# Changes at a nanobody interface on an archaeal aspartyl protease

The target is an aspartyl protease from an unclassified member of the Euryarchaeota; the sequence may be one domain of it. Such enzymes cut peptide bonds using catalytic aspartates.

Target sequence: MGIVHCNATLFSPDRSRSAAIELLVDTGSTLTWVPEEIATELGVRPSGIGEFQTGDGKTIHRPIGEAPLEVAGRRLTVPIAFARPEDARVLGVTAMEILTLVVDPVTRSLSATGRYLFLRLAA

Starting binder, a nanobody: EVQLQASGGGLVQAGGSLRLSCAASRSVLSRFISGWYRQAPGKQRELVASILSGGYTIYPDSVKGRFAISRDNAENTVYLQMNSLKPEDTAVYYCNTKRFLGRPFWGQGTQVTVSS

Predicted complex (target, then binder):
Amino acid sequence: MGIVHCNATLFSPDRSRSAAIELLVDTGSTLTWVPEEIATELGVRPSGIGEFQTGDGKTIHRPIGEAPLEVAGRRLTVPIAFARPEDARVLGVTAMEILTLVVDPVTRSLSATGRYLFLRLAA
Amino acid sequence: EVQLQASGGGLVQAGGSLRLSCAASRSVLSRFISGWYRQAPGKQRELVASILSGGYTIYPDSVKGRFAISRDNAENTVYLQMNSLKPEDTAVYYCNTKRFLGRPFWGQGTQVTVSS
């Protein structure tokens, strides 16, 4: 699959303010990485520090937290990392699953299925 | 220290447009976060637009799609384009600028009055 970008809207915790951001779809990333300046100015506070291994084998530490994110008409609070300017800005797999997002192969864009997996066998 | 001068306010009819300017005394705006705020009588000052050091913008729902903030670093000026103005946009408008995580410098206000 080629490079896929999406338009996302990141919200303040009370959802009264927002910023549009463009994110690279990256199923190799657990968290969604948003610019630290945007998240901070929206009032999103870190809740911890995450340890990450980068593609060049280095280990880095970044603040992590959670914020409401809208993609393809669905909006829920998702886990995020606070990206420094040198970091990639990506839509990660947890946000994709939380928002039920799939890549539409015709339009090369994201759409929401509205369906969650619960793959436990019925009693 | 940065000094800011806001201008461009005035009287306009509903549906009209105005463009506010905020000129900085020094060439620092490209590294700073700049914003426009407004305060109507009896109300709290509220954010109406912010432009971040990387050029990203933040808007509240009340003005999203109608107002646009921009920055001209060569002129050391931040602008607020206000379209589709409504009487409820009537307020004194203030600009500020700050470094990331820093304390803001504020300009003096400019009055915007939108008549019905």
């Amino acid at each position: 699959m080629g490079i896929v970008h999406c338009n996302a809207t990141l919200f303040s915790p009370d959802r009264s303010r927002s910023a549009a951001i463009e994110l690279l779809v990256d199923t190799g990333s657990t968290l969604t990485w948003v610019p630290e300046e945007i998240a901070t100015e929206l009032g999103v506070r870190p809740s911890g520090i995450g340890e990450f291994q980068t593609g060049d084998g280095k280990t880095i530490h970044r603040p992590i937290g959670e914020a409401p994110l809208e993609v393809a008409g669905r909006r829920l609070t998702v886990p995020i990392a606070f990206a420094r300017p040198e970091d990639a800005r990506v839509l990660g797999v947890t946000a994709m699953e939380i928002l039920t997002l799939v890549v539409d192969p015709v339009t090369r864009s994201l759409s929401a299925t509205g369906r969650y997996l619960f793959l436990r066998l019925a009693a | 220290e940065v000094q800011l001068q806001a201008s461009g306010g005035g009287l306009v009819q509903a549906g009209g447009s105005l463009r506010l300017s905020c000129a900085a005394s020094r060439s620092v705006l490209s590294r700073f976060i700049s914003g426009w705020y407004r305060q109507a009588p009896g109300k709290q000052r509220e954010l109406v637009a912010s432009i971040l050091s990387g050029g990203y913008t933040i808007y509240p729902d009340s003005v999203k799609g109608r107002f646009a903030i921009s920055r001209d670093n060569a002129e050391n000026t931040v602008y607020l384009q206000m379209n589709s103005l409504k009487p409820e946009d009537t307020a004194v408008y203030y600009c500020n600028t700050k470094r990331f995580l820093g304390r803001p410098f504020w300009g003096q206000g400019t009055q915007v009055t939108v008549s019905s």

Labels in this document rest on computed interface scores, not measured affinities, and the structures are predicted too. Whether any candidate really binds is unknown. Residues are numbered sequentially along each chain.

The site on the target centers on a helix carrying Glu36, Glu37, Ile38, Thr40, Glu41 and Leu42. Beside it lie strand residues, including Arg17 to Ile21, Pro35 and Arg89. It is thus acidic along the helix, with greasy patches and some arginines nearby. The binder meets it mainly through CDR2 (residues 52 to 59), helped by Ile33 in CDR1, by Lys98 and Phe100 in CDR3, and by framework residues Leu47, Asp61 and Lys64. Lys98 forms a salt bridge with the target's Glu41. Each candidate below is compared with the incumbent, the best design so far.

## 1. Leu52Met/Thr57Asn

Both changes fall in CDR2 of the starting design. The binder's Leu52 lies against the target's Glu37, Ile38 and Glu41, while Thr57 only grazes Ser18, Ala19 and Ala20. The candidate scores above the start and becomes the incumbent, carrying Met52 and Asn57. Both new residues keep the contacts of the old ones, so the contacts do not explain the gain, and the pair cannot be split.

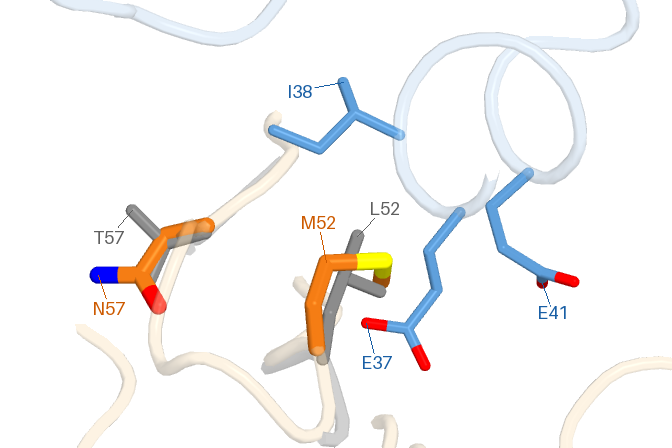
Close-up of Leu52Met/Thr57Asn, with the old side chain in gray, the new one in orange and the target's Glu37, Ile38 and Glu41 in blue. Here and below, any dashes link polar atoms that lie close in one sampled model; the text counts only contacts that most of the models share.

## 2. Ser53Asn

Ser53, in CDR2, hydrogen-bonds to the target's Glu37 through its backbone and also through its side chain. Asparagine is polar too, but larger. Predicted affinity is far lower, and the incumbent stays. Asn53 keeps only a slight contact with Glu37, and both hydrogen bonds are gone. The likely reason is size: the bulkier side chain may not fit where serine sits close to the helix.

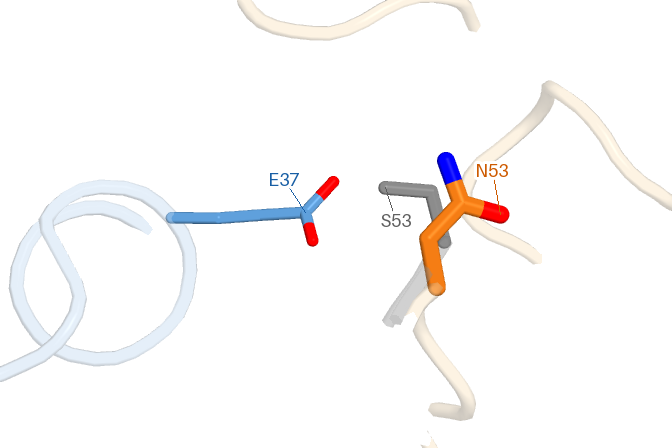
Close-up of Ser53Asn beside the target's Glu37.

## 3. Gly54Asn/Phe100Lys

Gly54, in CDR2, lightly touches the target's Glu37. Phe100, in CDR3, rests on Glu36, Glu37 and Thr40. The candidate gives glycine a side chain and swaps an aromatic ring for a positive charge. It scores far below the incumbent, which is kept. The model offers no reliable placement, so new contacts cannot be read. Lysine's charge might seem suited to the glutamates, but it brings no aromatic surface, which may matter more; the share of each change is unresolved.

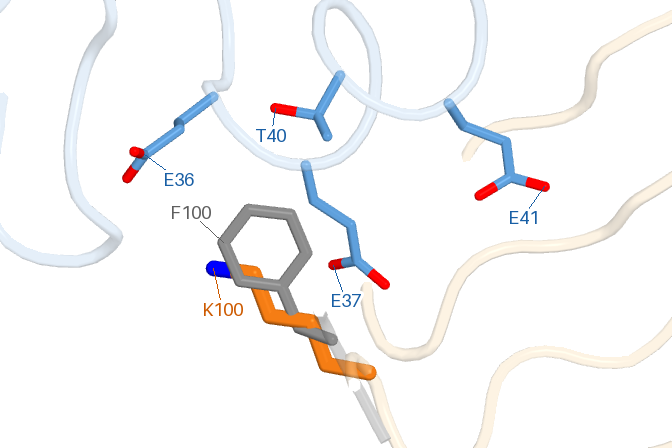
Close-up of Phe100Lys near the target's Glu36, Glu37, Thr40 and Glu41.

## 4. Ser53Phe/Asn57Tyr

Two CDR2 positions change to large aromatics. The incumbent's Ser53 makes its two hydrogen bonds to the target's Glu37, and Asn57 brushes Ser18, Ala19 and Ala20. The pair is predicted to impair binding severely and is not carried forward. No trustworthy complex is predicted. Phenylalanine cannot replace serine's side-chain hydrogen bond and is much larger, so crowding is a plausible cause, though tyrosine at 57 may contribute.

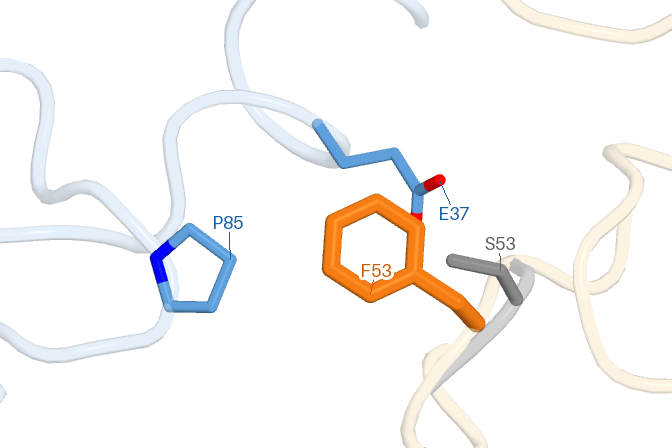
Close-up of Ser53Phe, laid onto the incumbent's pose, with the target's Glu37 and Pro85.

## 5. Asn57Asp/Phe100Tyr

Asn57 makes its light contact with the target's Ser18, Ala19 and Ala20; Phe100 covers Glu36, Glu37 and Thr40. One change adds a negative charge, the other a hydroxyl group. The incumbent survives, as this candidate's score falls far below it. With no dependable pose, the contacts cannot say which change is at fault. The added hydroxyl makes residue 100 more polar, a possible but unproven drawback.

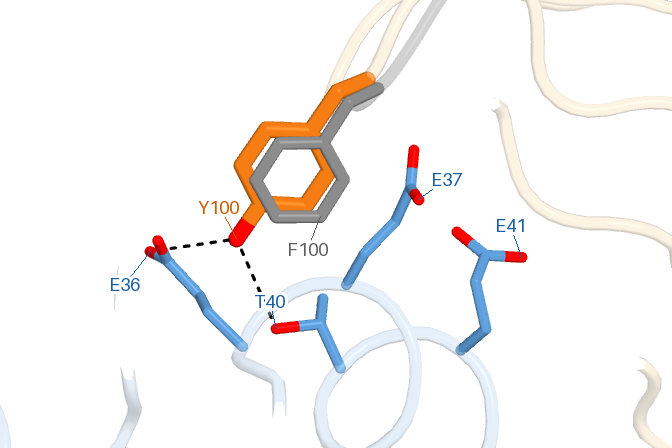
Close-up of Phe100Tyr near the target's Glu36, Glu37, Thr40 and Glu41.

## 6. Ile33Leu/Tyr59Asn

Ile33, the CDR1 contact, sits against the target's Glu37 and Glu41. Tyr59, at the end of CDR2, pairs with Ser18 backbone to backbone. The first change keeps a greasy side chain of the same size but another shape; the second replaces an aromatic with a small polar group. Predicted affinity is far lower, and neither change is kept. The prediction settles on no clear pose. Losing the tyrosine ring is the more drastic chemical change, but blame cannot be assigned.

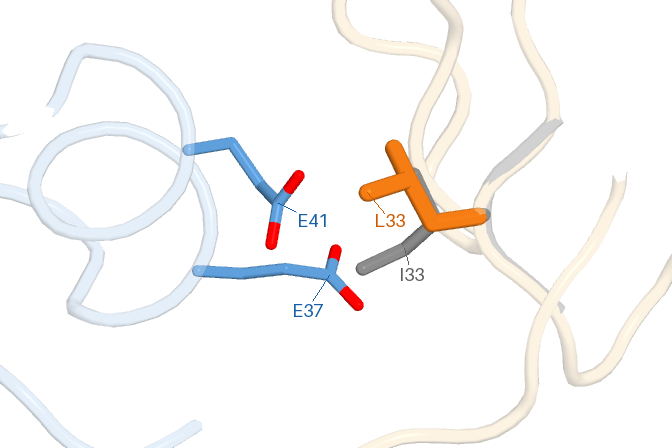
Close-up of Ile33Leu, laid onto the incumbent's pose, with the target's Glu37 and Glu41.

## 7. Ile58Tyr/Phe100Tyr

Ile58, in CDR2, lies against the target's Glu41 and Leu42, and Phe100 against Glu36, Glu37 and Thr40. Both positions become tyrosine. This candidate is predicted to impair binding by a large margin, leaving the incumbent in place. Its pose is too uncertain to give contacts. Tyrosine is larger and more polar than isoleucine, which may suit the contact with Leu42 poorly, but the change at 100 clouds the reading.

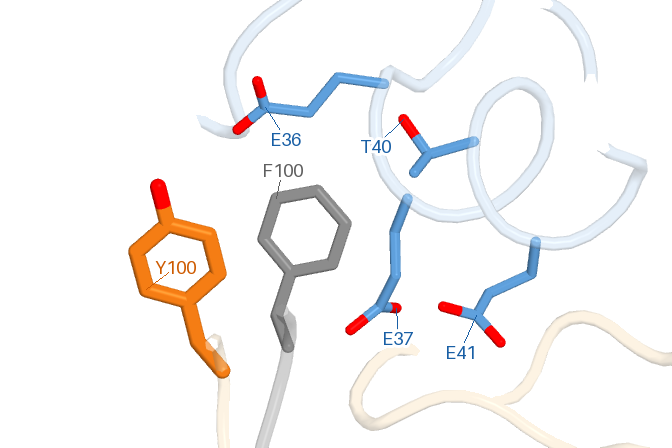
Close-up of Phe100Tyr, laid onto the incumbent's pose, with the target's Glu36, Glu37, Thr40 and Glu41.

## 8. Phe100Trp

Here Phe100 changes alone, from its place against the target's Glu36, Glu37 and Thr40 to a larger aromatic. The result is a score far below the incumbent, so phenylalanine remains. No confident arrangement emerges for Trp100. Because the change stands alone, it does show that aromatic character is not enough at this position; tryptophan's extra bulk is the likely problem.

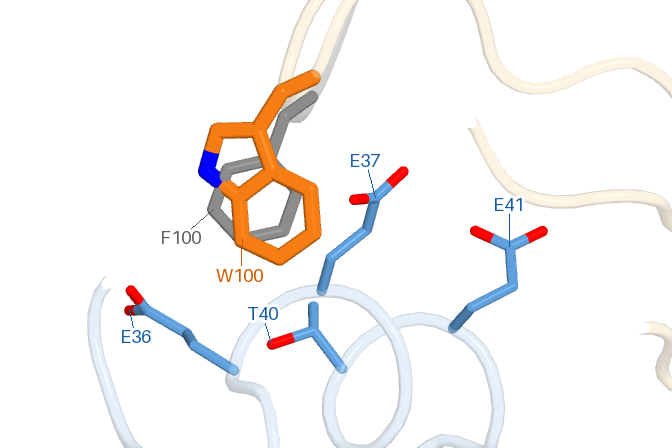
Close-up of Phe100Trp near the target's Glu36, Glu37, Thr40 and Glu41.

## 9. Ile58Met/Leu101Thr

Ile58 covers the target's Glu41 and Leu42, while Leu101, in CDR3, has only a glancing contact with Thr40. Methionine keeps position 58 greasy but makes it more flexible; threonine makes 101 smaller and more polar. The incumbent holds, with predicted affinity far lower for the candidate. The pose is not reliable enough to interpret, and the incumbent's contacts do not show why two fairly modest changes should cost so much.

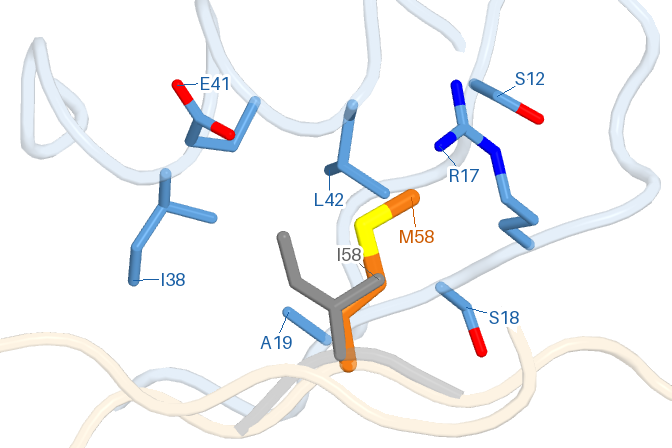
Close-up of Ile58Met, laid onto the incumbent's pose, with the target's Ser12, Arg17, Ser18, Ala19, Ile38, Glu41 and Leu42.

## 10. Tyr56Leu/Tyr59Phe

Tyr56, in CDR2, rests on the target's Ile21, Pro35 and Ile38, and Tyr59 holds its backbone pairing with Ser18. One change removes an aromatic ring; the other removes only a hydroxyl. Together they are predicted to impair binding greatly, and both are dropped. The model finds no firm pose. Leucine offers less surface than tyrosine to the greasy pocket, a reasonable suspect, though the loss of the Tyr59 hydroxyl cannot be excluded.

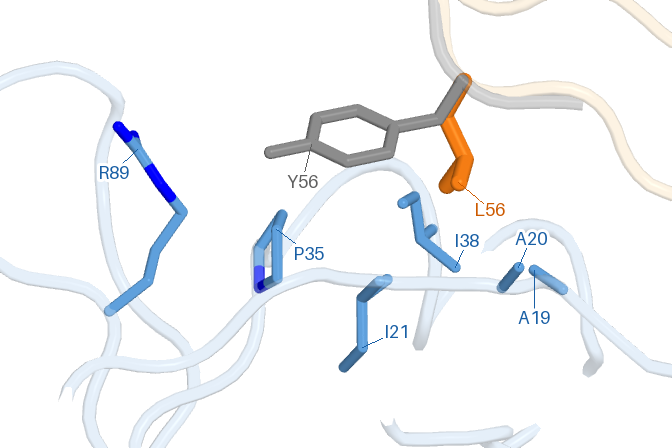
Close-up of Tyr56Leu, laid onto the incumbent's pose, with the target's Ala19, Ala20, Ile21, Pro35, Ile38 and Arg89.

## 11. Tyr56Phe/Ile58Asp

Tyr56 again starts against the target's Ile21, Pro35 and Ile38, and Ile58 against Glu41 and Leu42. Phenylalanine keeps the ring without its hydroxyl, while aspartate puts a negative charge where a greasy side chain was. The candidate scores far below the incumbent, which does not change. No usable pose results. Aspartate would face the like charge of Glu41 and lose contact with Leu42's greasy surface, so it is the likelier culprit, not a proven one.

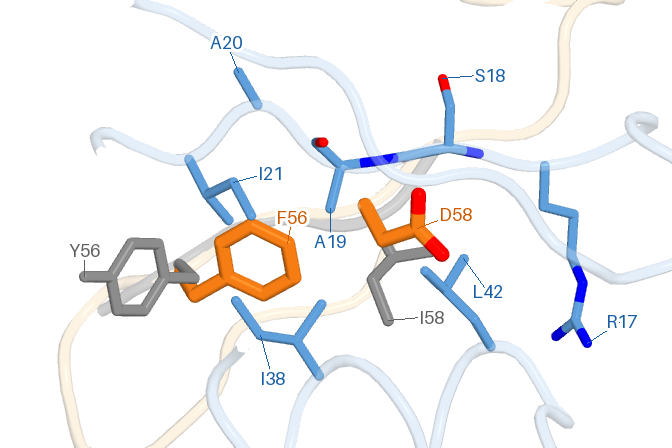
Close-up of Tyr56Phe/Ile58Asp, laid onto the incumbent's pose, with the target's Arg17, Ser18, Ala19, Ala20, Ile21, Ile38 and Leu42.

## 12. Ser53Asp/Phe100Tyr

Ser53 bonds to the target's Glu37 through backbone and side chain, and Phe100 lies on Glu36, Glu37 and Thr40. Serine becomes a larger, negatively charged residue, and phenylalanine gains a hydroxyl. Predicted affinity drops a long way, so the incumbent is retained. Again no pose can be trusted. Aspartate next to Glu37 should suffer charge repulsion, but tyrosine at 100 may share the blame.

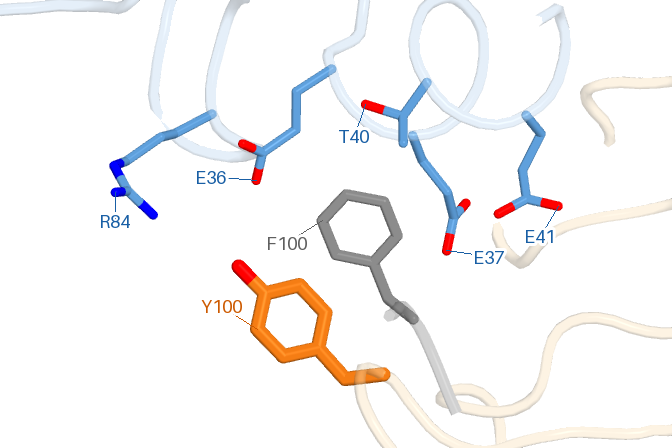
Close-up of Phe100Tyr, laid onto the incumbent's pose, with the target's Glu36, Glu37, Thr40, Glu41 and Arg84.

## 13. Tyr56Trp

Tyr56, touching the target's Ile21, Pro35 and Ile38, changes alone to the largest aromatic residue. The candidate is predicted to improve binding and becomes the incumbent, now with Met52, Trp56 and Asn57. Trp56 keeps all three contacts and also lies against Arg89. The wider ring system probably covers more of this mostly greasy patch.

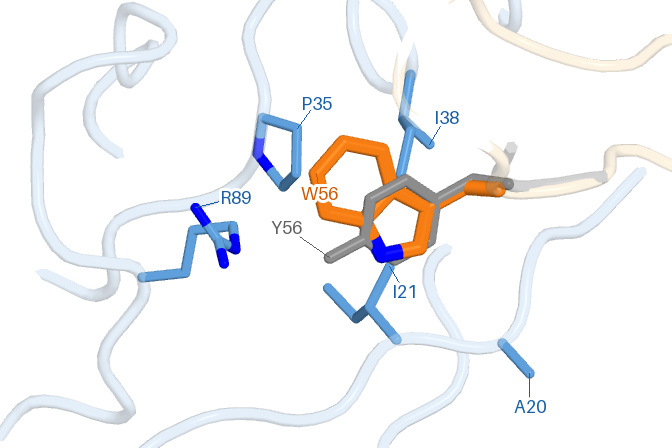
Close-up of Tyr56Trp with the target's Ala20, Ile21, Pro35, Ile38 and Arg89.

## 14. Ser53Ala

Ser53 has two hydrogen bonds to the target's Glu37, one from its backbone and one from its side chain. Alanine can keep only the first. The score is essentially level with the incumbent's, and serine stays. Ala53 does retain the backbone bond. The side-chain bond therefore seems to add little to the score, and a small residue seems to be what this position needs.

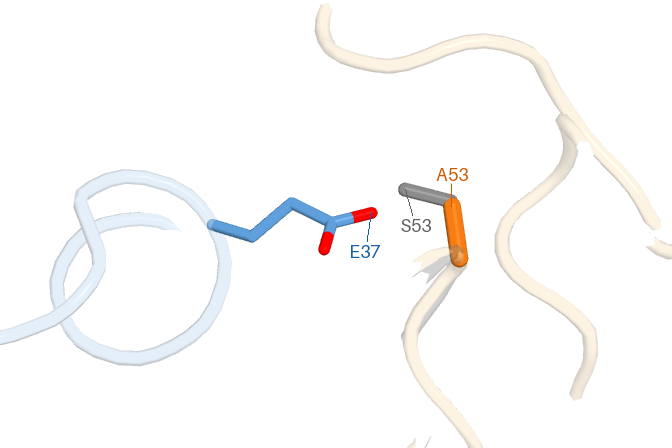
Close-up of Ser53Ala beside the target's Glu37.

## 15. Trp56Ile/Asn57Trp

Trp56 spans the target's Ile21, Pro35, Ile38 and Arg89; Asn57 skims Ser18, Ala19 and Ala20. The candidate takes the large aromatic from 56 and places one at 57. It falls far below the incumbent in score, and neither change is adopted. The complex is not confidently predicted. Isoleucine is greasy but has no aromatic surface, which may leave the patch less well covered; bulk at 57 could also hurt.

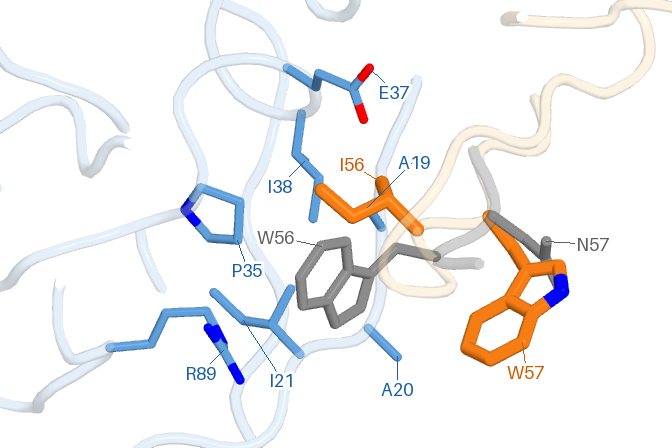
Close-up of Trp56Ile/Asn57Trp, laid onto the incumbent's pose, with the target's Ala19, Ala20, Ile21, Pro35, Glu37, Ile38 and Arg89.

## 16. Met52Leu/Leu101Arg

Met52 lies against the target's Glu37, Ile38 and Glu41, and Leu101 makes its slight contact with Thr40. The candidate restores leucine at 52 and brings a positive charge to 101. Predicted affinity is higher, and the new incumbent carries Leu52, Trp56, Asn57 and Arg101. Leu52 keeps the contacts of Met52, while Arg101 forms a salt bridge with Glu36. That attraction of opposite charges is the likeliest source of the gain, although the two changes are not separated.

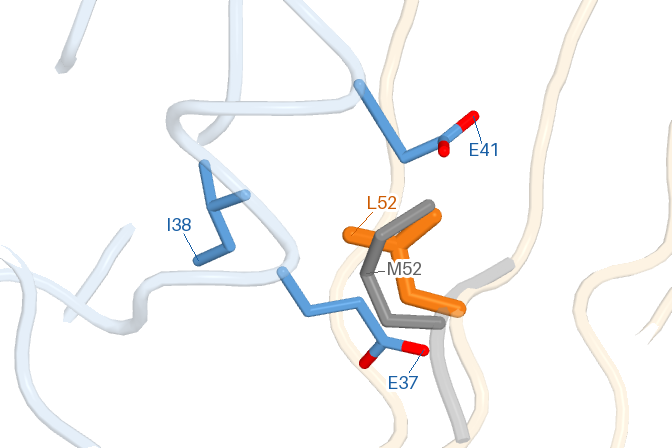
Close-up of Met52Leu with the target's Glu37, Ile38 and Glu41.

## 17. Gly54Asn

In the present incumbent, Gly54 hydrogen-bonds to the target's Glu37 through its backbone. Asparagine adds a side chain here, with no other change. The candidate scores below the incumbent, a clear loss but not among the largest, and glycine stays. Asn54 only skims Glu37, and the backbone bond is absent. The added side chain probably disturbs the close approach that glycine allows.

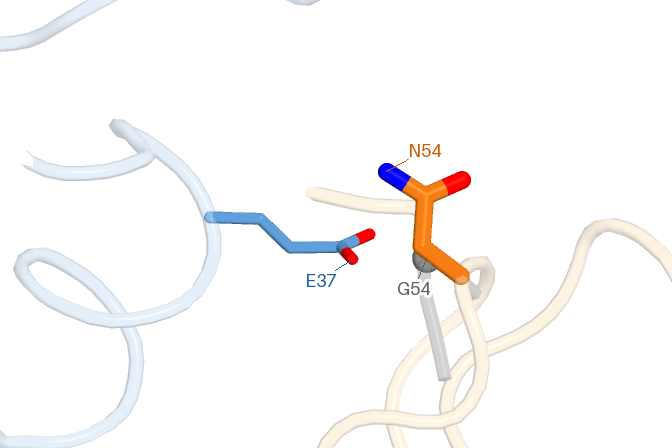
Close-up of Gly54Asn beside the target's Glu37.

## 18. Ile33Asn/Ser53Gln

Ile33 sits against the target's Glu37 and Glu41, and Ser53 makes two hydrogen bonds to Glu37. Both become larger or more polar amides. The pair is predicted to impair binding strongly, and the incumbent stands. Asn33 now hydrogen-bonds to Glu37, while Gln53 keeps its backbone bond and lies against the same glutamate. New polar contacts evidently do not make up for what is lost, perhaps the greasy surface of Ile33, but the two effects remain mixed.

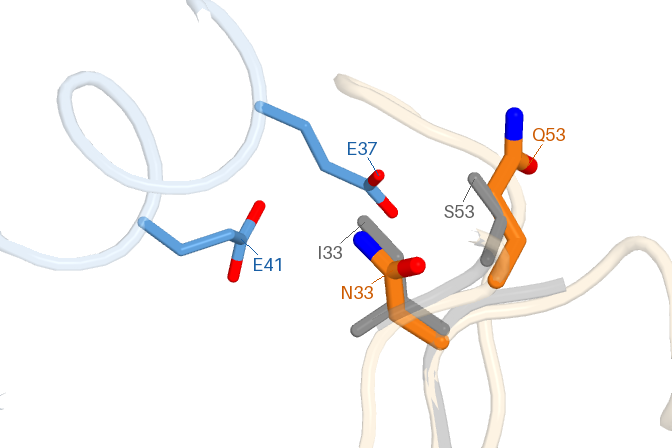
Close-up of Ile33Asn/Ser53Gln with the target's Glu37 and Glu41.

## 19. Leu52Ala

Leu52, in contact with the target's Glu37, Ile38 and Glu41, is cut back to alanine. Predicted affinity is far lower, and leucine is kept. Ala52 reaches only Glu37. Elsewhere, the backbone bond from Gly54 to Glu37 and the contact of Trp56 with Arg89 disappear. A side chain this small probably leaves the greasy surface around Ile38 uncovered.

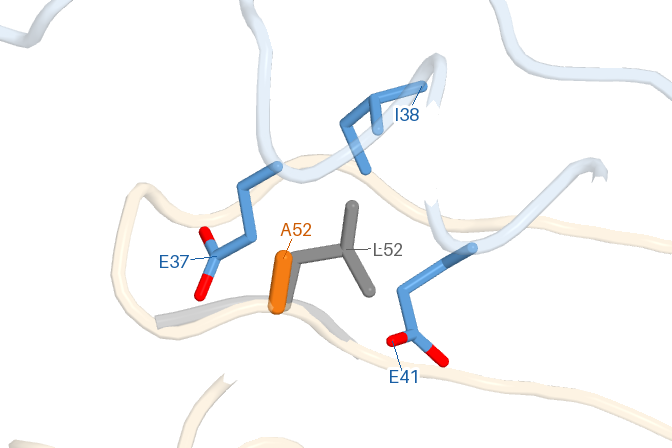
Close-up of Leu52Ala with the target's Glu37, Ile38 and Glu41.

## The best design

The overall best is the incumbent from candidate 16. It differs from the start by Tyr56Trp, Thr57Asn and Leu101Arg, and its predicted affinity is far higher.

Final binder: EVQLQASGGGLVQAGGSLRLSCAASRSVLSRFISGWYRQAPGKQRELVASILSGGWNIYPDSVKGRFAISRDNAENTVYLQMNSLKPEDTAVYYCNTKRFRGRPFWGQGTQVTVSS

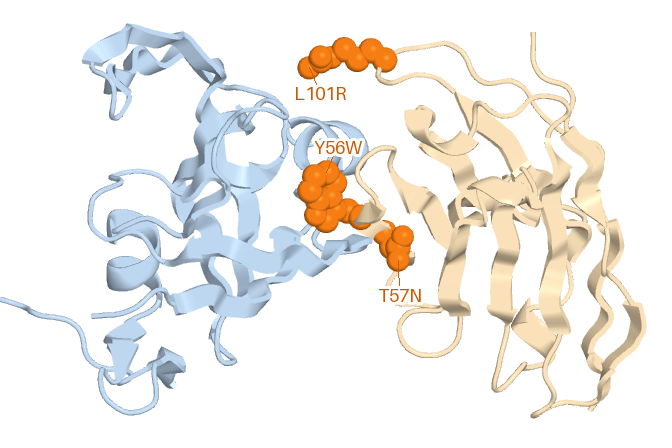
The whole final complex, target pale blue and binder pale orange, with the side chains that differ from the start as orange spheres.

## What this target wants from a binder

The predictions favor a CDR2 that lies closely along the target's acidic helix. Position 52 needs a mid-sized greasy side chain: leucine and methionine both appear in improved designs, while alanine alone is very costly. Position 53 should stay small, since serine and alanine score alike and asparagine alone fails; the larger residues tried in pairs fare no better. Position 54 favors glycine. Position 56 wants a broad aromatic, with tryptophan above tyrosine, over Pro35, Ile38 and Arg89.

In CDR3, phenylalanine is favored at 100. Tryptophan alone scores far lower, and lysine and tyrosine appear only in failing pairs. Arginine at 101 is promising because it can pair with Glu36, though it arrived together with Leu52.

Other lessons are less certain. Isoleucine at 33 and 58, tyrosine at 59 and asparagine at 57 are the safer choices, but their replacements were tested only alongside other changes. The predictions advise against bulk at 53 and 54 and against trimming 52. Negative charge facing the helix glutamates is also best avoided, on chemical grounds and from paired changes only.